# A nanobody at the surface of a Tctex-type dynein light chain

The starting design is a nanobody that lies across helices and a loop of its target, a Tctex-type 1 related dynein light chain from Sarcocystidae. Every structure and outcome here is a computational prediction, not a laboratory measurement.

Target: MAATETLSKKAKWSVEEVERVILEVVEDQLQDVEYDEGVVSQWVNNICEECSRRLVDLKMPFKYIVQTAVLQRTGAGIHAGSSCFWEPADDGTIVCLWPRERLQSQEKKGGVQACVVVYVISL

Starting nanobody: QVQLQESGGGLVQAGGSLRLSCAVSGISISDFYMYWYRQAPGKQRELVAIINGDGSAGYADSAKGRFTISRDNTKNTVYLQMDNLKPEDTAVYYCNARTRGRNYWGQGTQVTVSS

Co-folded model of the target and the binder:
Amino acid sequence: MAATETLSKKAKWSVEEVERVILEVVEDQLQDVEYDEGVVSQWVNNICEECSRRLVDLKMPFKYIVQTAVLQRTGAGIHAGSSCFWEPADDGTIVCLWPRERLQSQEKKGGVQACVVVYVISL
Amino acid sequence: QVQLQESGGGLVQAGGSLRLSCAVSGISISDFYMYWYRQAPGKQRELVAIINGDGSAGYADSAKGRFTISRDNTKNTVYLQMDNLKPEDTAVYYCNARTRGRNYWGQGTQVTVSS
Repeated sequence: MAATETLSKKAKWSVEEVERVILEVVEDQLQDVEYDEGVVSQWVNNICEECSRRLVDLKMPFKYIVQTAVLQRTGAGIHAGSSCFWEPADDGTIVCLWPRERLQSQEKKGGVQACVVVYVISL
Repeated sequence: QVQLQESGGGLVQAGGSLRLSCAVSGISISDFYMYWYRQAPGKQRELVAIINGDGSAGYADSAKGRFTISRDNTKNTVYLQMDNLKPEDTAVYYCNARTRGRNYWGQGTQVTVSS
């Protein structure tokens, strides 16, 4: 009796696709703006919600946590990190900095930068 | 062929009011984040207000308390009610629509506030 051959295809998330979603969402909110205390909380909320919506629309079997920081560009550096106790083979973290070419930014103070962290957790 | 057409600008004395409109064709504004920006001569363009598809709104510090963004999805039109206008509000006002990497701008309408 021959065994049935089954091609196992495991759902995988793509760093490039998640990063592209994040960057498009960030640009929808932050392109051509200067930092403004009156609007920054809405930018943060919109980025988190739209990233979540677009990631869920990929219809992959994952949970997502989206965290966003929007900062006034002052020339100061930022480092962000996280530590997770989970399954490293299946779960992951993506950190996106925007704008991606900030090292060459001699733009006027008052511009914005963002750090978006997405945790992708397998179900 | 997406078009955003602003109207309602003009000359007004300080303390006055204007209502700007942005009539949109070719897209449904309910699917977009809708923005008002302004640009005074010699200055960078700055955000004035944003309204989300769900109707929630945000305002730059310079506009808060004086300006109100709203939308009418049945007319596919976004509004900016501007009250207690100041000479510093003098600028070309632009309507902008963004979603999923799509980005559309209107041609702008001039607002001039005299003292």

Numbering runs sequentially along each chain, without an antibody scheme. The nanobody's CDR3 gathers around target Asp28, CDR1 touches target Asp28 and Asn46, and CDR2 hydrogen-bonds to target Gln42 and Asn46. Framework Leu47 rests against target Val39 and Trp43. Each trial mutates the template, meaning the best nanobody so far.

## CDR3 and its neighbors around target Asp28

Given Arg100Ile in CDR3, the first variant is expected to bind far less well than the template. Arg100 hydrogen-bonds to target Asp28 through its backbone and lies against target Arg54, despite their like charges. With isoleucine, no reliable pose emerges. The backbone group remains, so the long, charged side chain probably matters.

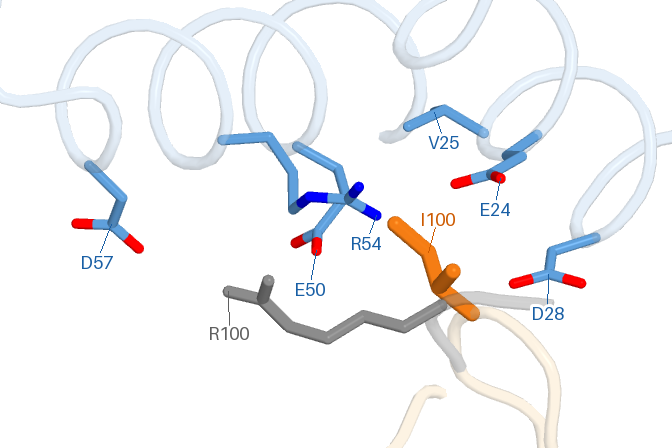
Arg100Ile near target Asp28, Glu50, Arg54 and Asp57, with the old side chain gray, the new one orange and target residues blue. Dashes in these pictures mark polar contacts in a single prediction; a bond that most other predictions lack is treated as absent in the text.

With Arg98Lys, predicted affinity falls sharply. Arg98 rests against target Asp28 and Gln31 and hydrogen-bonds to their backbones; the lysine variant has no convincing placement. Charge is preserved, which suggests that the site needs arginine's flat guanidinium group, able to donate hydrogen bonds in several directions.

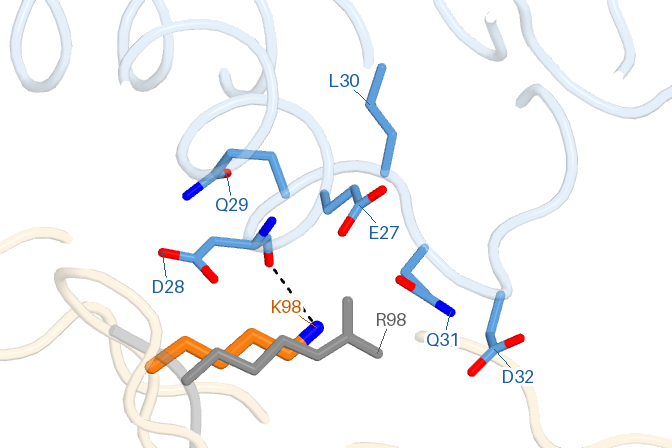
Arg98Lys beside target Asp28, Gln31 and Asp32.

Phe32Tyr + Arg98Asn + Thr99Arg is probably a much worse binder. In the template, Phe32 has no stable contact and Thr99 only grazes target Asp28. The variant's position is uncertain. Losing Arg98's hydrogen bonds is the likeliest cause, though the mutations cannot be separated.

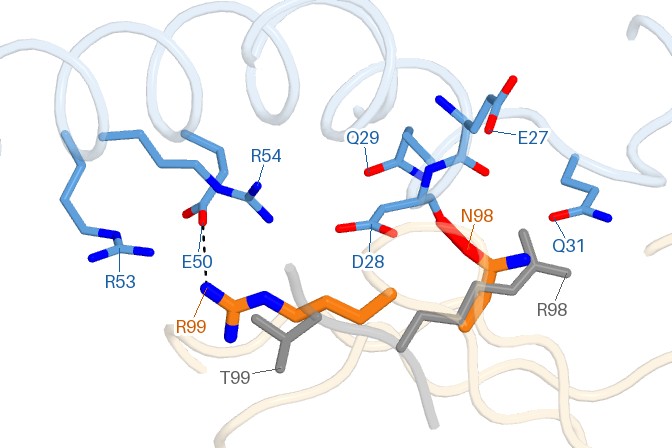
Arg98Asn and Thr99Arg near target Asp28, Gln31 and Glu50.

Arg100Met is a large predicted regression. Methionine is long and flexible enough that it might lie along target Arg54, yet the complex does not settle. As with isoleucine, a hydrophobic side chain seems a poor substitute among the target's nearby acids.

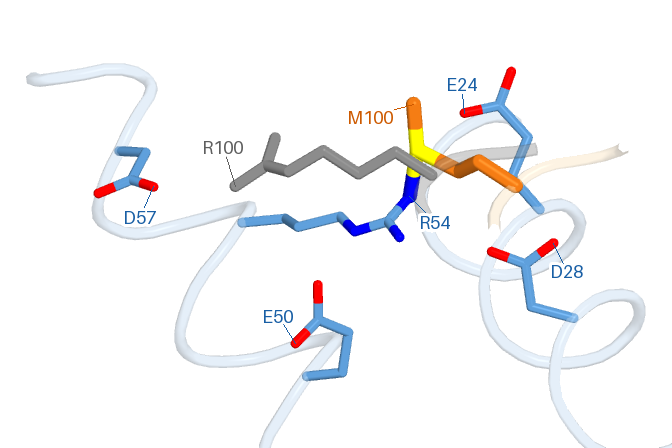
Arg100Met among target Asp28, Glu50, Arg54 and Asp57.

If we introduce Tyr35Gly + Ala57Leu + Gly101Lys, we expect far looser binding. Tyr35 in CDR1 and the backbone of Gly101 both hydrogen-bond to target Asp28, while Ala57 skims target Gln42. No dependable pose remains. Lysine may crowd the close approach that glycine allows, but any of these mutations could be responsible.

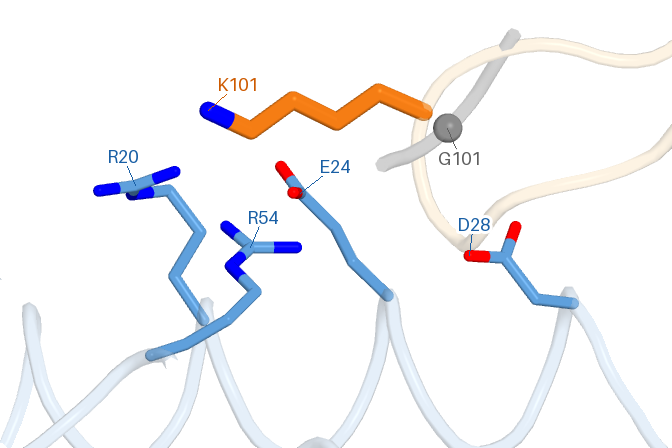
Gly101Lys near target Glu24, Asp28 and Arg54, with the variant laid onto the template's pose.

## CDR1 and CDR2 along target Gln42 and Asn46

Given Tyr33Leu, the variant is expected to fall short of the template. The CDR1 tyrosine leans on target Asn46, and the leucine variant cannot be placed with confidence. Leucine lacks the broad ring and hydroxyl that plausibly suit this polar surface.

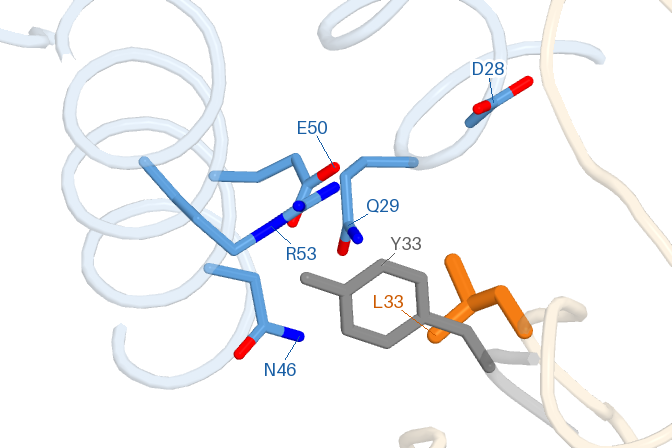
Tyr33Leu beside target Gln29, Asn46 and Glu50.

With Ser56Thr in CDR2, predicted affinity rises. Serine only brushes target Gln42, whereas Thr56 hydrogen-bonds to it through the backbone. Elsewhere, Arg98 gains a salt bridge to target Asp32. Because the new bond does not use the side chain, the benefit may come from a small shift in seating. This variant becomes the template.

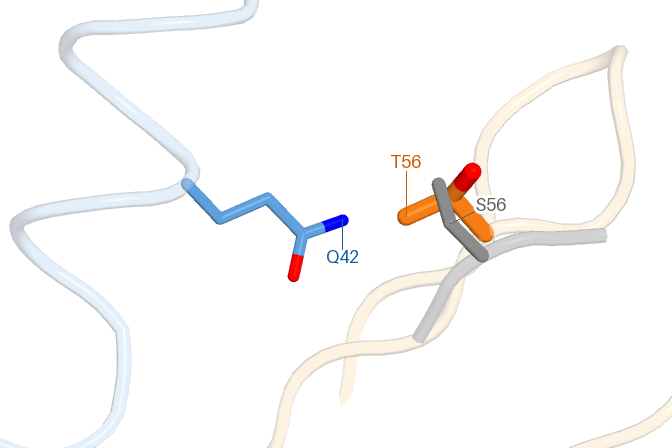
Ser56Thr next to target Gln42.

Asn52His + Ala57Ile + Arg98Tyr is probably a far weaker binder. It replaces Asn52, whose amide bridges target Gln42 and Asn46, enlarges the lightly touching Ala57, and removes the charge that Arg98 offers target Asp32. No clear pose results, and damage in either loop could explain that.

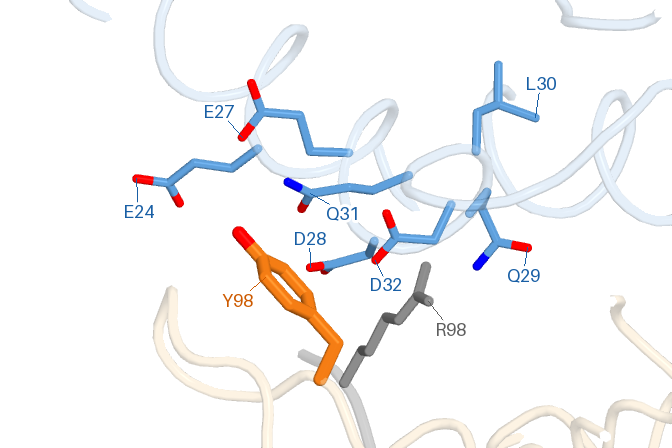
Arg98Tyr near target Asp28, Gln31 and Asp32, with the variant laid onto the template's pose.

Ala57Pro brings essentially no predicted change. Proline, like alanine, just grazes target Gln42, so the loop apparently tolerates its rigid ring without profiting. The template keeps alanine.

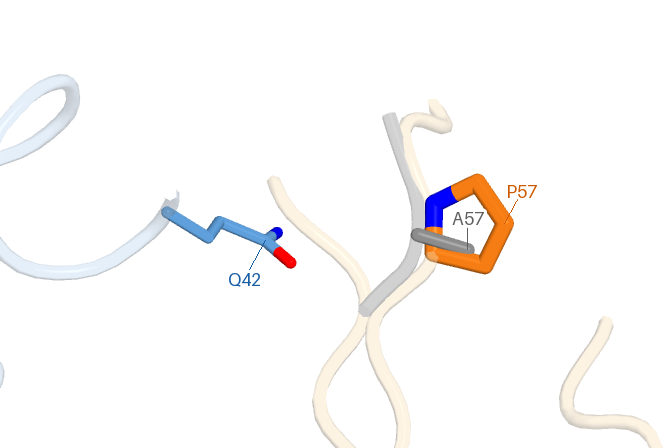
Ala57Pro next to target Gln42.

If we introduce Tyr33Arg, we expect much looser binding. In this template, Tyr33 lies against target Gln29 and Asn46 and hydrogen-bonds to target Glu50. Arginine could in principle pair with that glutamate, but the variant finds no reliable pose. Opposite charge seems not to replace the ring's fit.

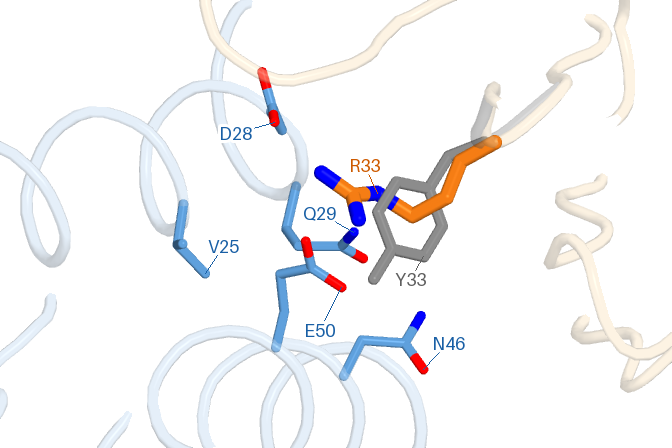
Tyr33Arg near target Gln29, Asn46 and Glu50, with the variant laid onto the template's pose.

Given Gly58Asp + Tyr59Asp + Arg100Gln, the variant is expected to fall far below the template. Gly58's backbone bonds to target Gln42, Tyr59 skims the target's Asp36 to Val39 loop, and Arg100 sits against target Arg54. The variant's placement is unresolved. Adding acids and removing a base may be unfavorable on this acidic surface, though no single mutation can be blamed.

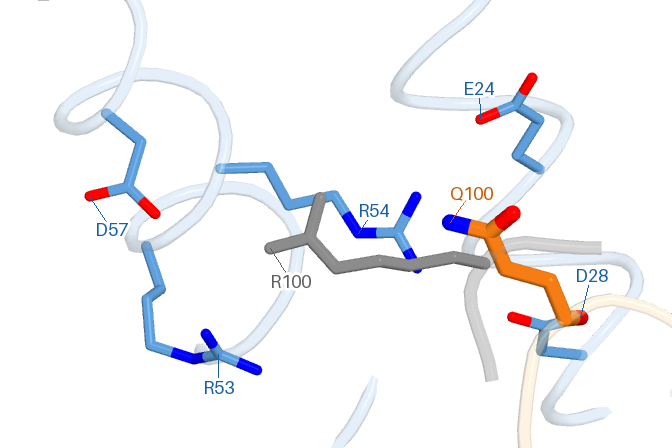
Arg100Gln near target Asp28, Arg53, Arg54 and Asp57.

## CDR3 and CDR1 around target Glu50

With Thr99Leu in CDR3, predicted affinity rises. Like threonine, leucine touches target Asp28 only lightly, but it also reaches target Glu50. Tyr33 now rests against that glutamate and Arg100 forms a salt bridge with it, while Arg98 loses its close fit against target Gln31. Leucine may therefore help by positioning its neighbors. It is carried forward.

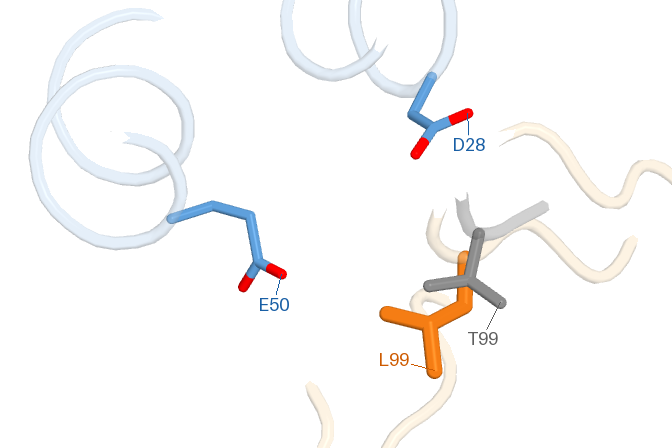
Thr99Leu near target Asp28 and Glu50.

Gly58Asn + Arg98Phe + Leu99Tyr is probably a much poorer binder, and it has no trustworthy pose. Phenylalanine cannot supply Arg98's hydrogen bonds or salt bridge. Added bulk at Gly58, beside target Gln42, or at Leu99, beside target Glu50, may also contribute.

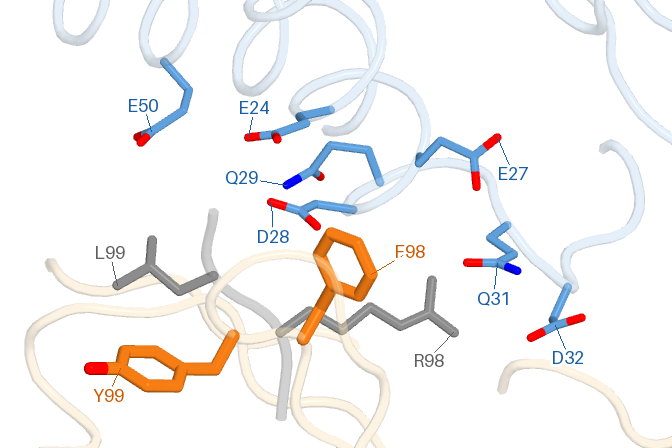
Arg98Phe and Leu99Tyr near target Asp28, Asp32 and Glu50, with the variant laid onto the template's pose.

Tyr33Gln is a steep predicted step backward. Tyrosine covers target Asn46 and Glu50 while hydrogen-bonding to the latter. Glutamine can also donate hydrogen bonds, yet the complex stays ill-defined, suggesting that polarity without the ring is insufficient.

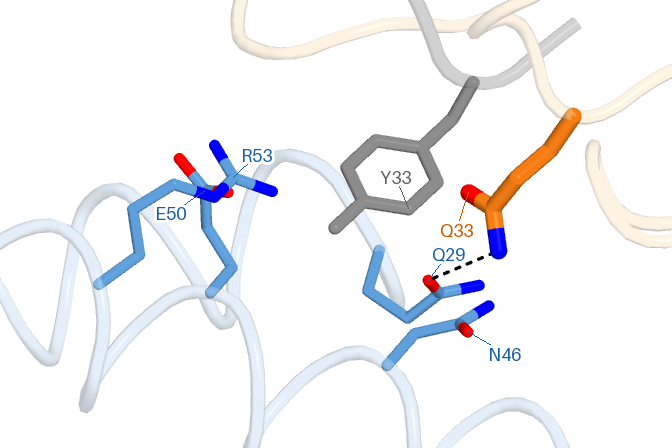
Tyr33Gln beside target Gln29, Asn46 and Glu50.

If we introduce Arg98His, we expect far looser binding. Histidine is shorter and mostly uncharged, so it probably cannot span the backbones of target Asp28 and Gln31 while pairing with target Asp32. No firm pose appears.

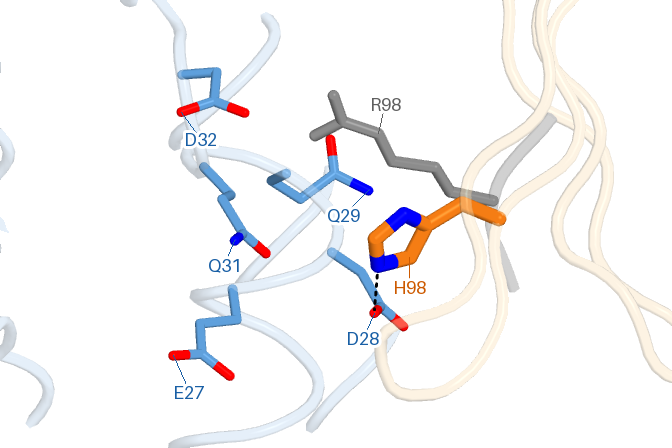
Arg98His beside target Asp28, Gln31 and Asp32.

Given Tyr33Leu on the current template, the variant is again expected to bind less well. This time its contacts are visible: leucine rests on target Gln29, giving up target Asn46 and Glu50. Tyr35's hydrogen bond moves from the backbone of target Asp28 to that of Gln29, and Arg100 loses its salt bridge to target Glu50. Tyrosine thus appears to support the surrounding contacts too.

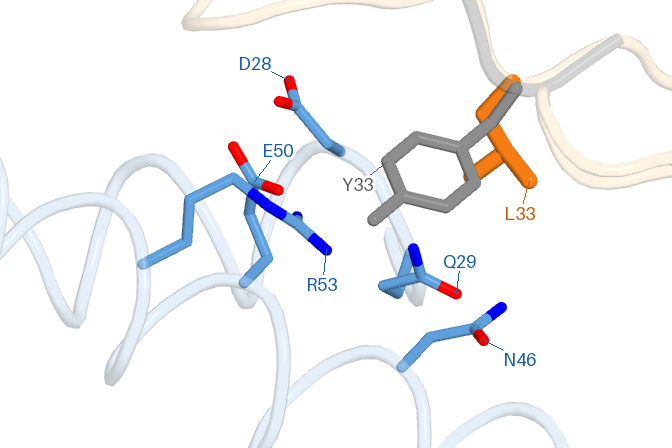
Tyr33Leu near target Asp28, Gln29, Asn46 and Glu50.

## CDR1, CDR2 and the target loop around Val39

With Tyr35Ser + Thr56Ser + Tyr59Ala, predicted affinity rises. Ser35 loses the tyrosine's bond to target Asp28 and makes no stable contact. Ser56 keeps the backbone bond to target Gln42, so that bond does not require threonine. Ala59 skims the same loop as tyrosine did, and framework Lys64 leaves target Gly38. These contacts do not explain the gain, and no mutation can be credited alone. The variant becomes the template.

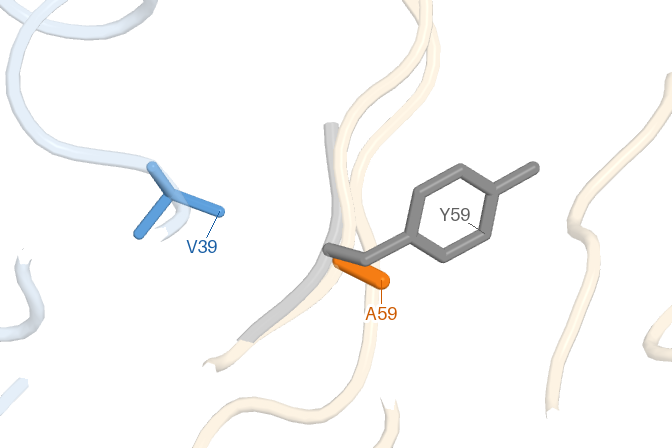
Tyr59Ala next to target Val39.

## What the target wants from a binder

That last variant is the best overall. It differs from the start by Tyr35Ser + Tyr59Ala + Thr99Leu and is predicted to bind far better, with moderate confidence in its interface.

Final nanobody: QVQLQESGGGLVQAGGSLRLSCAVSGISISDFYMSWYRQAPGKQRELVAIINGDGSAGAADSAKGRFTISRDNTKNTVYLQMDNLKPEDTAVYYCNARLRGRNYWGQGTQVTVSS

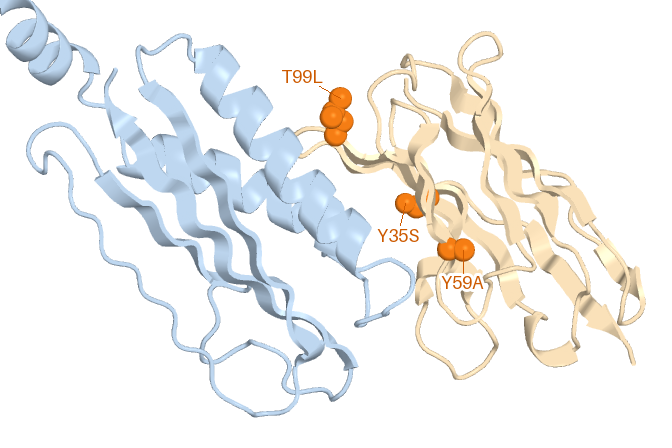
The final complex, with the target pale blue, the nanobody pale orange and side chains that differ from the start as orange spheres.

The predictions favor arginine at nanobody positions 98 and 100. Arg98 bonds to the backbones of target Glu27, Asp28 and Gln31 and pairs with target Asp32. Arg100 pairs with target Glu50 and Asp57, apparently outweighing its proximity to target Arg54. Leucine is favored between them, and tyrosine at position 33, against target Asn46 and Glu50.

Nanobody Asn52 and the backbones of Ser56 and Gly58 hold target Gln42, while Gly101's backbone holds target Asp28. Asn52 and the glycines change only in combinations, so the case for keeping them is less direct. In the framework, which no trial alters, Leu47 supplies a hydrophobic contact with target Val33, Val39 and Trp43, and Asp61 bonds to the target loop at Asp36 and Gly38.

Small side chains are acceptable at nanobody positions 35 and 59, at least together, and proline is tolerated at 57. The predictions argue against replacing Tyr33 or either CDR3 arginine, even with lysine at 98, and more tentatively against adding acids to CDR2.